# Nanobody substitutions against an archaeal polymerase beta nucleotidyltransferase domain-containing protein

Target sequence: MMMQKVRELKKRHLNQLKKELPRIKEELIKLGALKIILFGSAVRNELGLMSDIDLVVIIESNKSYIERSVEIYKKIQPIDVDLLIYTPYEFNHMSKENLFIQHILKEGKLIFERDEKT

Starting nanobody, numbered sequentially along the chain: QVQLQESGGGLVQAGGSLRLSCAASGNVFSIHIMGWYRQAPGKERELVASILRGGYAYYADSVKGRFTISRDNAKNTVYLQMNSLKPEDTAVYYCAAANPLSFPRGSPGGDFYDYWGQGTQVTVSS

Modelled complex:
Amino acid sequence: MMMQKVRELKKRHLNQLKKELPRIKEELIKLGALKIILFGSAVRNELGLMSDIDLVVIIESNKSYIERSVEIYKKIQPIDVDLLIYTPYEFNHMSKENLFIQHILKEGKLIFERDEKT
Amino acid sequence: QVQLQESGGGLVQAGGSLRLSCAASGNVFSIHIMGWYRQAPGKERELVASILRGGYAYYADSVKGRFTISRDNAKNTVYLQMNSLKPEDTAVYYCAAANPLSFPRGSPGGDFYDYWGQGTQVTVSS
């Protein structure tokens, strides 16, 4: 009975994550996201009971990292999703000089990039 | 102001285990990248492990497979489980909350570290 409850909770969590990723992606696109990169266990298809979805989001903003993060989290209200929200300028610098971001980029998967039309 | 409190350091024999804890304020805990750094005598401070709010973790190569970083969001606490300890793991261990733009050290876009703990000594004897 307890093992069956654990399996049911895991199944519900996985189904929730499967619905949450497309929702968050669509909301970020509506907010003006230029690029969205998936990383962590979701890229490896290793989602479990305690898994979160991890996203790097590239978006233009005049606000500080904390201010734009608070606003976007409040608007989107993600469930079990982590968002790292950078401007293009910040991301370009961090991808060159930040070991943590470089590690993310090695294993990350680009799931959205805004098309430039001329 | 100090927003991080470490505990769990001590003396242990090689091959042994220790668990470090870092209690953080809720505001610090919710947005910053939490992590552990260490500084051995005569050496520079180095990143040991870091963890995002949702549990994504990064490890230095020297500790990968032996150390595990984890978090308890209900207690606003980050843990470092250290197994198979070696004398070269001897250092002062610091909990840190990093601005995501400044992680690790010297990155552009913000303060390098918003908050540091006071450090806890880990000594591994042969």

All structures and binding changes here were computed by a model that evaluates predicted interfaces, and none was measured.

## Leu52His/Phe103Pro

Predicted affinity decreased with this pair of binder substitutions. Leu52, in CDR2, had rested against target Phe39, Leu84 and Phe100. Phe103, in CDR3, also touched Phe100, and its backbone hydrogen-bonded to target Asn98. The variant could not be placed reliably, perhaps because histidine is too polar for that hydrophobic patch or because proline constrains the loop. The starting design remained the incumbent.

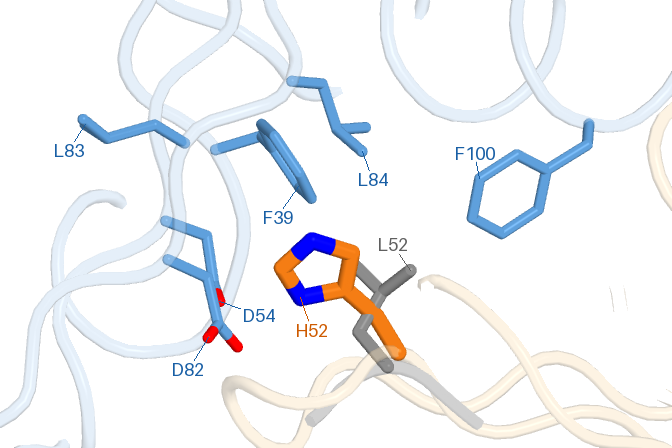
Leu52His near target Phe39, Leu84 and Phe100, overlaid on the earlier pose, with the old side chain gray, the new one orange and target residues blue. Throughout, dashed lines are the polar contacts of just the one model drawn; the description keeps to bonds found in a majority of the models.

## Arg53Phe/Pro104Ile

The calculation favored this variant, which became the incumbent. In CDR2, position 53 gave up a salt bridge to target Asp82, which the phenylalanine only grazed. In CDR3, Pro104 had touched just target Asn98, whereas isoleucine lay against Tyr86, Met94, Asn98 and Ile101 and formed a backbone hydrogen bond to Asn98.

The nanobody also shifted. Its Phe29 gained contacts with target Ser69, Val70 and Tyr73, while its Ile33 lost target Phe100, Tyr58 lost His103, and Leu101 lost Tyr86. Broader hydrophobic packing plausibly outweighed the losses, though neither substitution was tested alone.

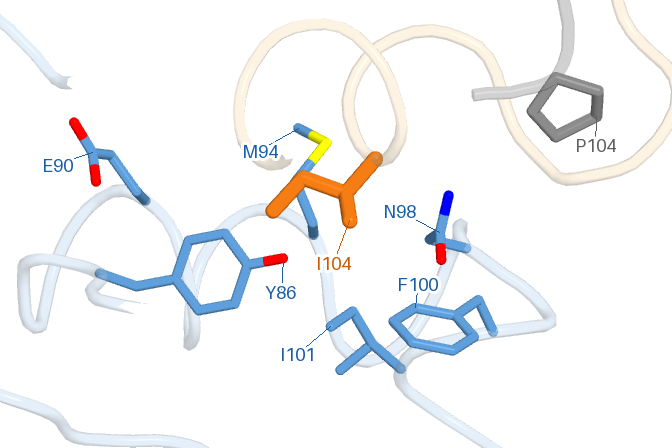
Pro104Ile among target Tyr86, Met94, Asn98 and Ile101, with the old binder overlaid on the new pose.

## Phe29Arg/Phe103Leu

These substitutions were expected to reduce affinity sharply, and no dependable pose emerged. Arginine put a charge where CDR1 had met target Ser69, Val70 and Tyr73, while leucine removed the ring that had contacted target Phe100. Either could have disturbed the nonpolar packing.

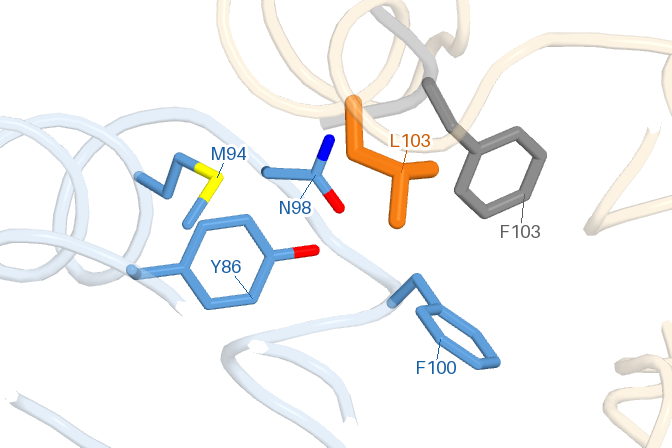
Phe103Leu beside target Tyr86, Met94, Asn98 and Phe100.

## Asn27Met/Phe53Arg/Tyr56Phe/Pro108Thr

This combination was disfavored by the calculation. Binder Asn27 and Phe53 had only brushed target Ile66 and Asp82, respectively, and Pro108 had no consistent partner. Tyr56 had packed against target Phe39, Gly40 and Phe100, and phenylalanine kept its ring but removed its hydroxyl. With the new pose uncertain, the contacts offered no clear explanation.

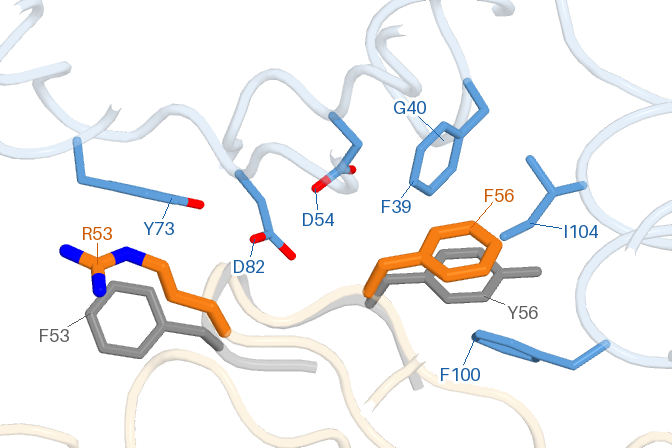
Tyr56Phe and Phe53Arg with target Phe39, Gly40, Asp82 and Phe100.

## His32Asn/Leu52Arg/Arg105Tyr/Ser107Thr

Predicted affinity fell steeply. Binder His32 had hydrogen-bonded to target Asp82 and leaned on Leu84, Ser107 had bonded to the backbone of target Glu97, and Arg105 had skimmed target Met94. The model found no convincing arrangement for the variant. One suspect was Arg52, which brought a charge to the hydrophobic patch of target Phe39, Leu84 and Phe100.

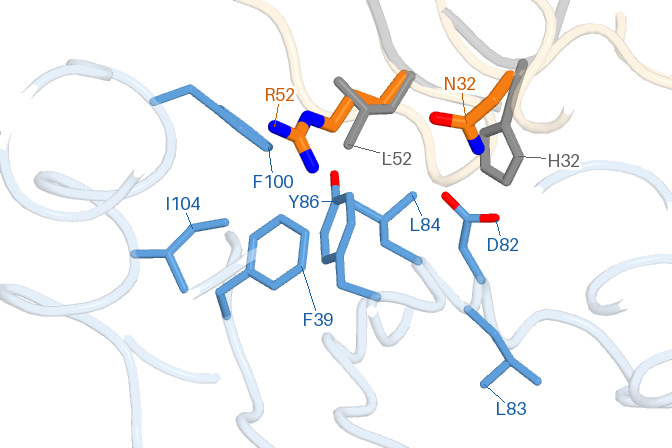
Leu52Arg and His32Asn near target Phe39, Asp82, Leu84 and Phe100, overlaid on the earlier pose.

## Ser30Leu/Tyr58Arg/Pro100Val/Ile104Phe

The calculation strongly disfavored this set and left its placement unresolved. Binder Ser30 and Tyr58 had been marginal contacts, but Pro100 had packed against target Tyr65, Leu84 and Tyr86, with a backbone hydrogen bond to Tyr86. Replacing that rigid proline may have reshaped CDR3, and phenylalanine may have fitted poorly where binder Ile104 had met target Tyr86 and Met94.

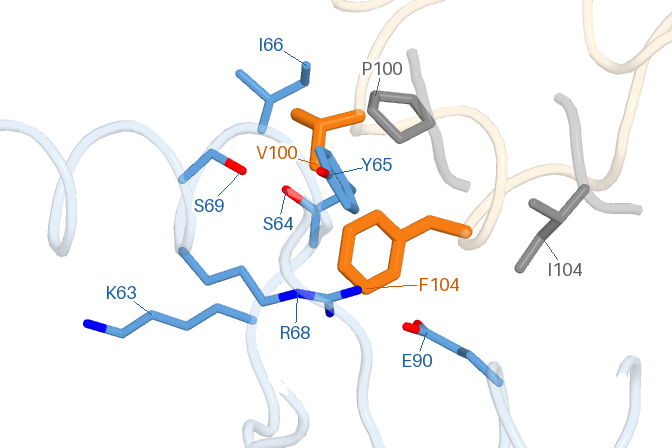
Ile104Phe and Pro100Val with target Tyr65, Ile66, Arg68 and Glu90, overlaid on the earlier pose.

## Ser30Val/Gly54His

A large decrease in affinity was predicted for this pair, with no trustworthy pose. Binder Ser30 had scarcely reached target Ile66, while the backbone of Gly54 had hydrogen-bonded to target Asp82. Such a close approach may leave too little room for a histidine ring, although valine's part was not separated out.

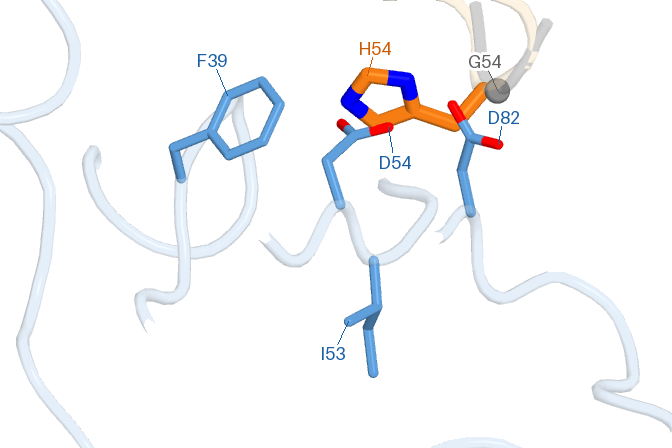
Gly54His near target Asp54 and Asp82, overlaid on the earlier pose.

## Leu52Asp/Phe53His/Leu101Trp/Ser107Asp

This variant was expected to reduce affinity greatly and did not dock convincingly. Aspartate at binder position 52 would be costly to bury against target Phe39, Leu84 and Phe100. A second aspartate replaced the serine bonded to the backbone of target Glu97, risking repulsion. Tryptophan added bulk where binder Leu101 had met target Tyr65 and Glu90, while Phe53 had little contact to lose.

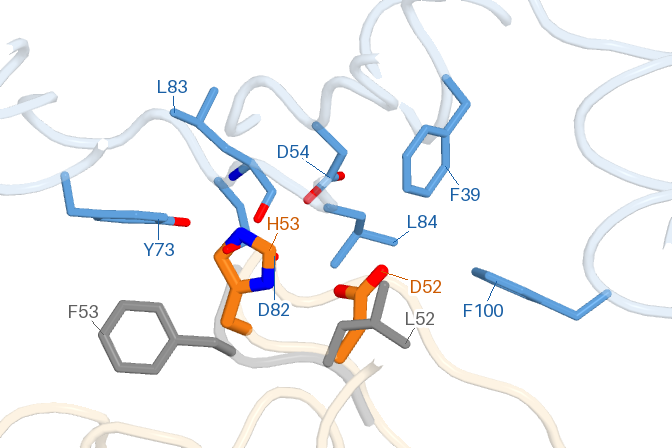
Leu52Asp and Phe53His near target Phe39, Asp82, Leu84 and Phe100, overlaid on the earlier pose.

## His32Phe/Phe53Arg/Phe103Leu/Ile104Leu

Predicted affinity dropped substantially, and the pose was again uncertain. Phenylalanine could not replicate the hydrogen bond from binder His32 to target Asp82, and restoring Arg53 did not compensate. The leucines kept CDR3 hydrophobic but changed its shape against target Tyr86, Met94 and Phe100, hinting that hydrophobicity alone may not suffice there.

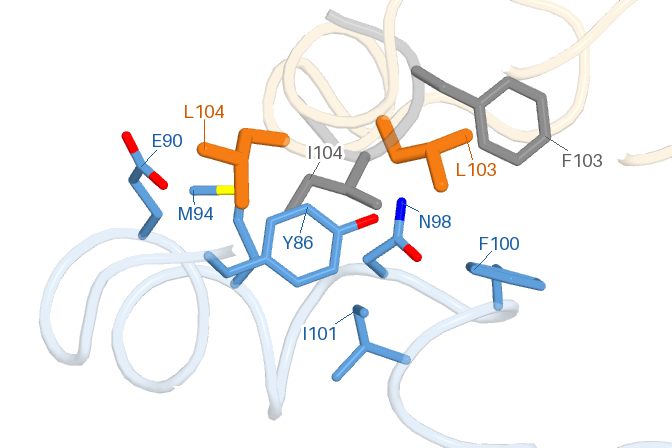
Ile104Leu and Phe103Leu among target Tyr86, Met94, Asn98 and Phe100, overlaid on the earlier pose.

## Phe29Met/Ser107Thr

The calculation strongly disfavored these two substitutions. Methionine replaced the binder ring lying on target Ser69, Val70 and Tyr73, and threonine added a methyl group beside the hydrogen bond to target Glu97. Both were chemically mild, and without a reliable pose the size of the decrease went unexplained.

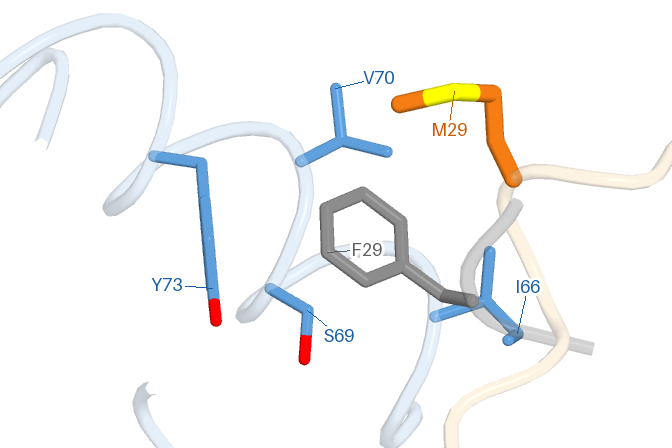
Phe29Met near target Ser69, Val70 and Tyr73, overlaid on the earlier pose.

## Phe29Leu/Phe53Gly/Gly54Ser/Tyr58Leu

Predicted affinity increased greatly, making this variant the incumbent. Binder Gly54 had bonded to target Asp82 through its backbone; serine now hydrogen-bonded to target Asp54 and packed against Asp82. Binder Tyr58 had only grazed target Phe100, whereas leucine settled against both Phe100 and His103. Neither Leu29 nor Gly53 held a lasting contact, so the Phe29 patch proved dispensable in this combination.

The pose moved as well. Binder His32 left target Asp82 and Leu84 to pack on Tyr65 and hydrogen-bond to Tyr86, and binder Ile33 regained target Phe100. A small hydroxyl suits an acidic surface and leucine suits an aromatic one, but the gain belonged to all four substitutions together.

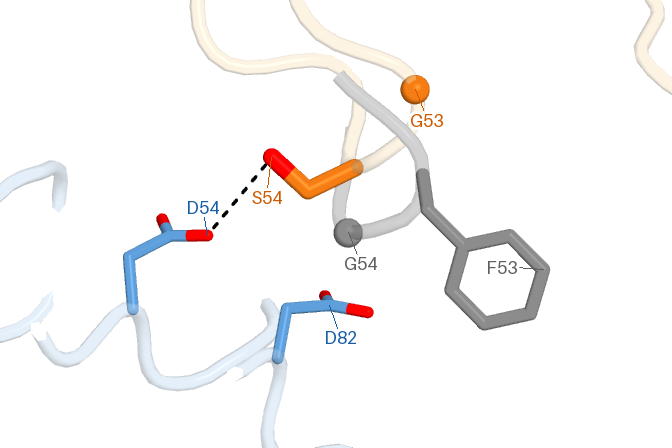
Gly54Ser and Phe53Gly beside target Asp54 and Asp82.

## Ser54Phe/Leu58His/Gly109Leu/Phe112His

This set was expected to reduce affinity considerably, and the model could not settle on a complex. Phenylalanine removed the binder hydroxyl that had bonded to target Asp54 and put a nonpolar ring beside two carboxylates. Histidines at binder positions 58 and 112 made two contacts with target Phe100 more polar. Gly109 had only brushed target Leu99.

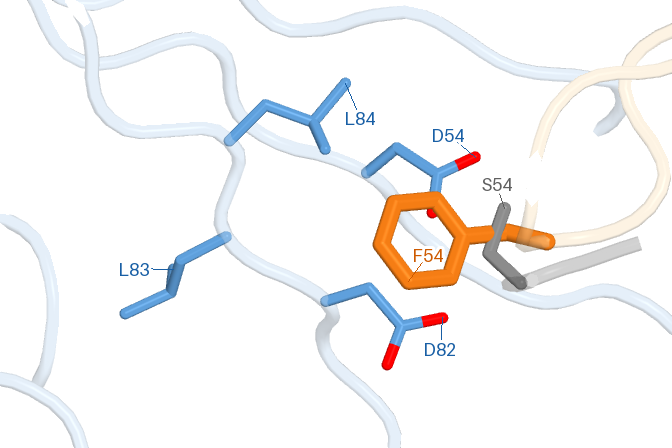
Ser54Phe beside target Asp54, Asp82 and Leu84.

## Ser50Glu/Pro100Val/Arg105Tyr/Phe112Ser

Predicted affinity decreased sharply, with no credible placement. Binder Ser50 and Phe112 had both touched target Phe100, so the variant added a charge next to that ring and removed an aromatic partner, either of which could be costly. It also replaced binder Pro100, which had rested on target Tyr65, and Arg105, which had a backbone hydrogen bond with target His93.

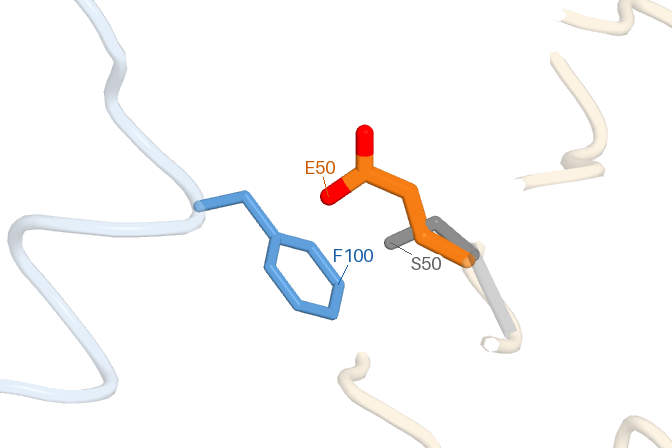
Ser50Glu next to target Phe100, overlaid on the earlier pose.

## Gly109Arg/Phe112Arg

The calculation strongly disfavored these CDR3 substitutions. Binder Gly109 had lightly touched target Leu99, and Phe112 had packed against target Asn98 and Phe100. Neither arginine kept a steady contact with the target. Losing the aromatic packing was a likely cost, though giving up glycine's flexibility could also have mattered.

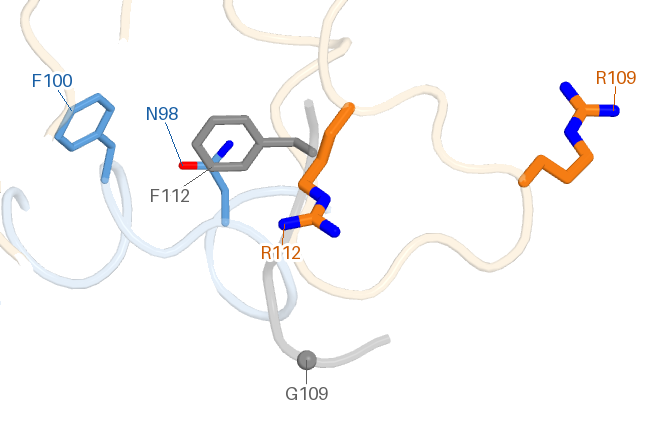
Phe112Arg and Gly109Arg with target Asn98 and Phe100.

## Ile33Arg/Ser54Thr/Phe103Tyr/Gly110Trp

A steep loss of affinity was predicted, and the binding geometry was unclear. In the incumbent, Phe103 nestled among target Tyr86, Met94, Asn98, Phe100 and Ile101, where an extra hydroxyl might not fit. Arginine replaced binder Ile33's nonpolar contact with target Phe100. Threonine added branching beside target Asp54, and tryptophan added bulk where glycine had skimmed target Glu97 and Leu99.

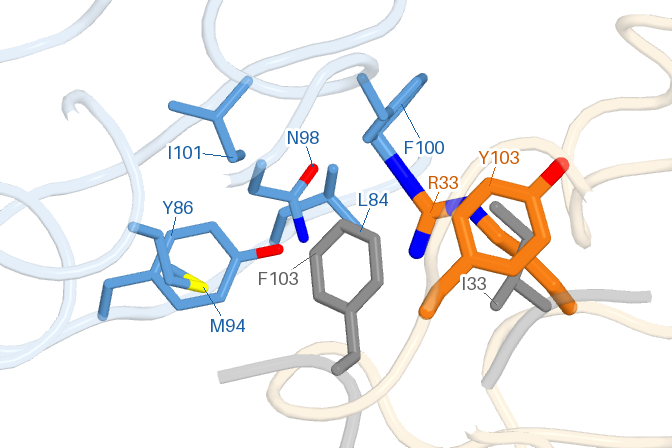
Phe103Tyr and Ile33Arg among target Tyr86, Met94, Asn98, Phe100 and Ile101.

## Ser50Tyr/Phe112Leu

This pair was expected to reduce affinity markedly and yielded no firm pose. Both binder positions had bordered target Phe100. Tyrosine may have crowded the space that serine occupied, while leucine may have covered target Asn98 and Phe100 less well than a flat ring.

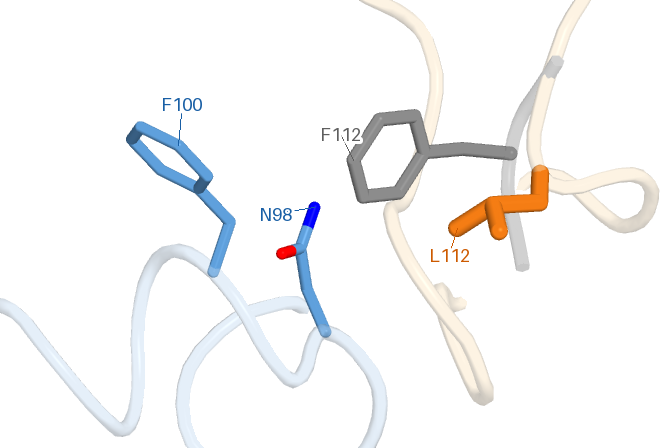
Phe112Leu near target Asn98 and Phe100, overlaid on the earlier pose.

## Leu58Tyr/Arg105Asn

Predicted affinity fell a long way, and the variant's position was uncertain. Tyrosine, the original residue at binder position 58, may have fitted target Phe100 and His103 less well than leucine in the shifted pose. However, Arg105 and its backbone hydrogen bond with target His93 were also in play, so the reversion alone could not be blamed.

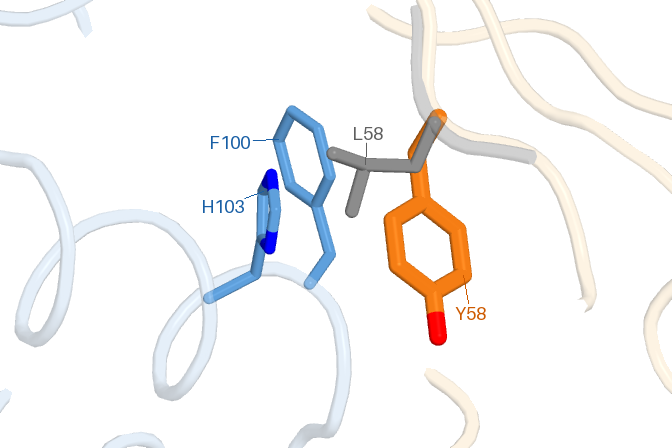
Leu58Tyr beside target Phe100 and His103.

## The final design

The best design overall carried Phe29Leu/Arg53Gly/Gly54Ser/Tyr58Leu/Pro104Ile. Its predicted affinity was far higher than that of the starting nanobody, with moderate confidence in the modelled interface.

Final sequence: QVQLQESGGGLVQAGGSLRLSCAASGNVLSIHIMGWYRQAPGKERELVASILGSGYALYADSVKGRFTISRDNAKNTVYLQMNSLKPEDTAVYYCAAANPLSFIRGSPGGDFYDYWGQGTQVTVSS

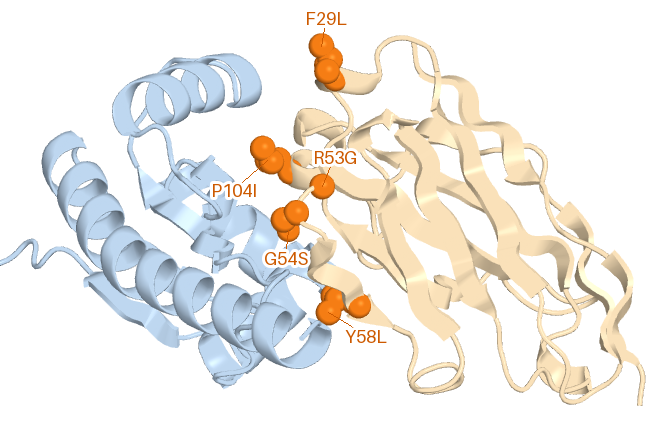
The final complex, with the target pale blue, the binder pale orange and side chains that differ from the start shown as orange spheres.

## What this target wants from a binder

The predictions favored a largely hydrophobic collar around target Phe100, built from binder Ile33, a small Ser50, Leu52, Tyr56, Leu58, Phe103 and Phe112. Leu52 and Tyr56 extended that packing to target Phe39. In CDR3, the favored arrangement had an aromatic Phe103 and a branched Ile104 against target Tyr86 and Met94, with Pro100 on target Tyr65.

The preferred polar contacts were binder Ser54 to target Asp54, His32 to target Tyr86, and backbone hydrogen bonds from binder Phe103 and Arg105 to target Asn98 and His93, respectively. Neither the original salt bridge at binder position 53 nor a contact from position 29 was needed.

The calculation disfavored variants with charges in the collar, anything larger than serine at binder positions 50 or 54, or replacements for Phe103, Phe112 or Pro100. Because every variant combined substitutions, these remain inferred preferences for the individual positions.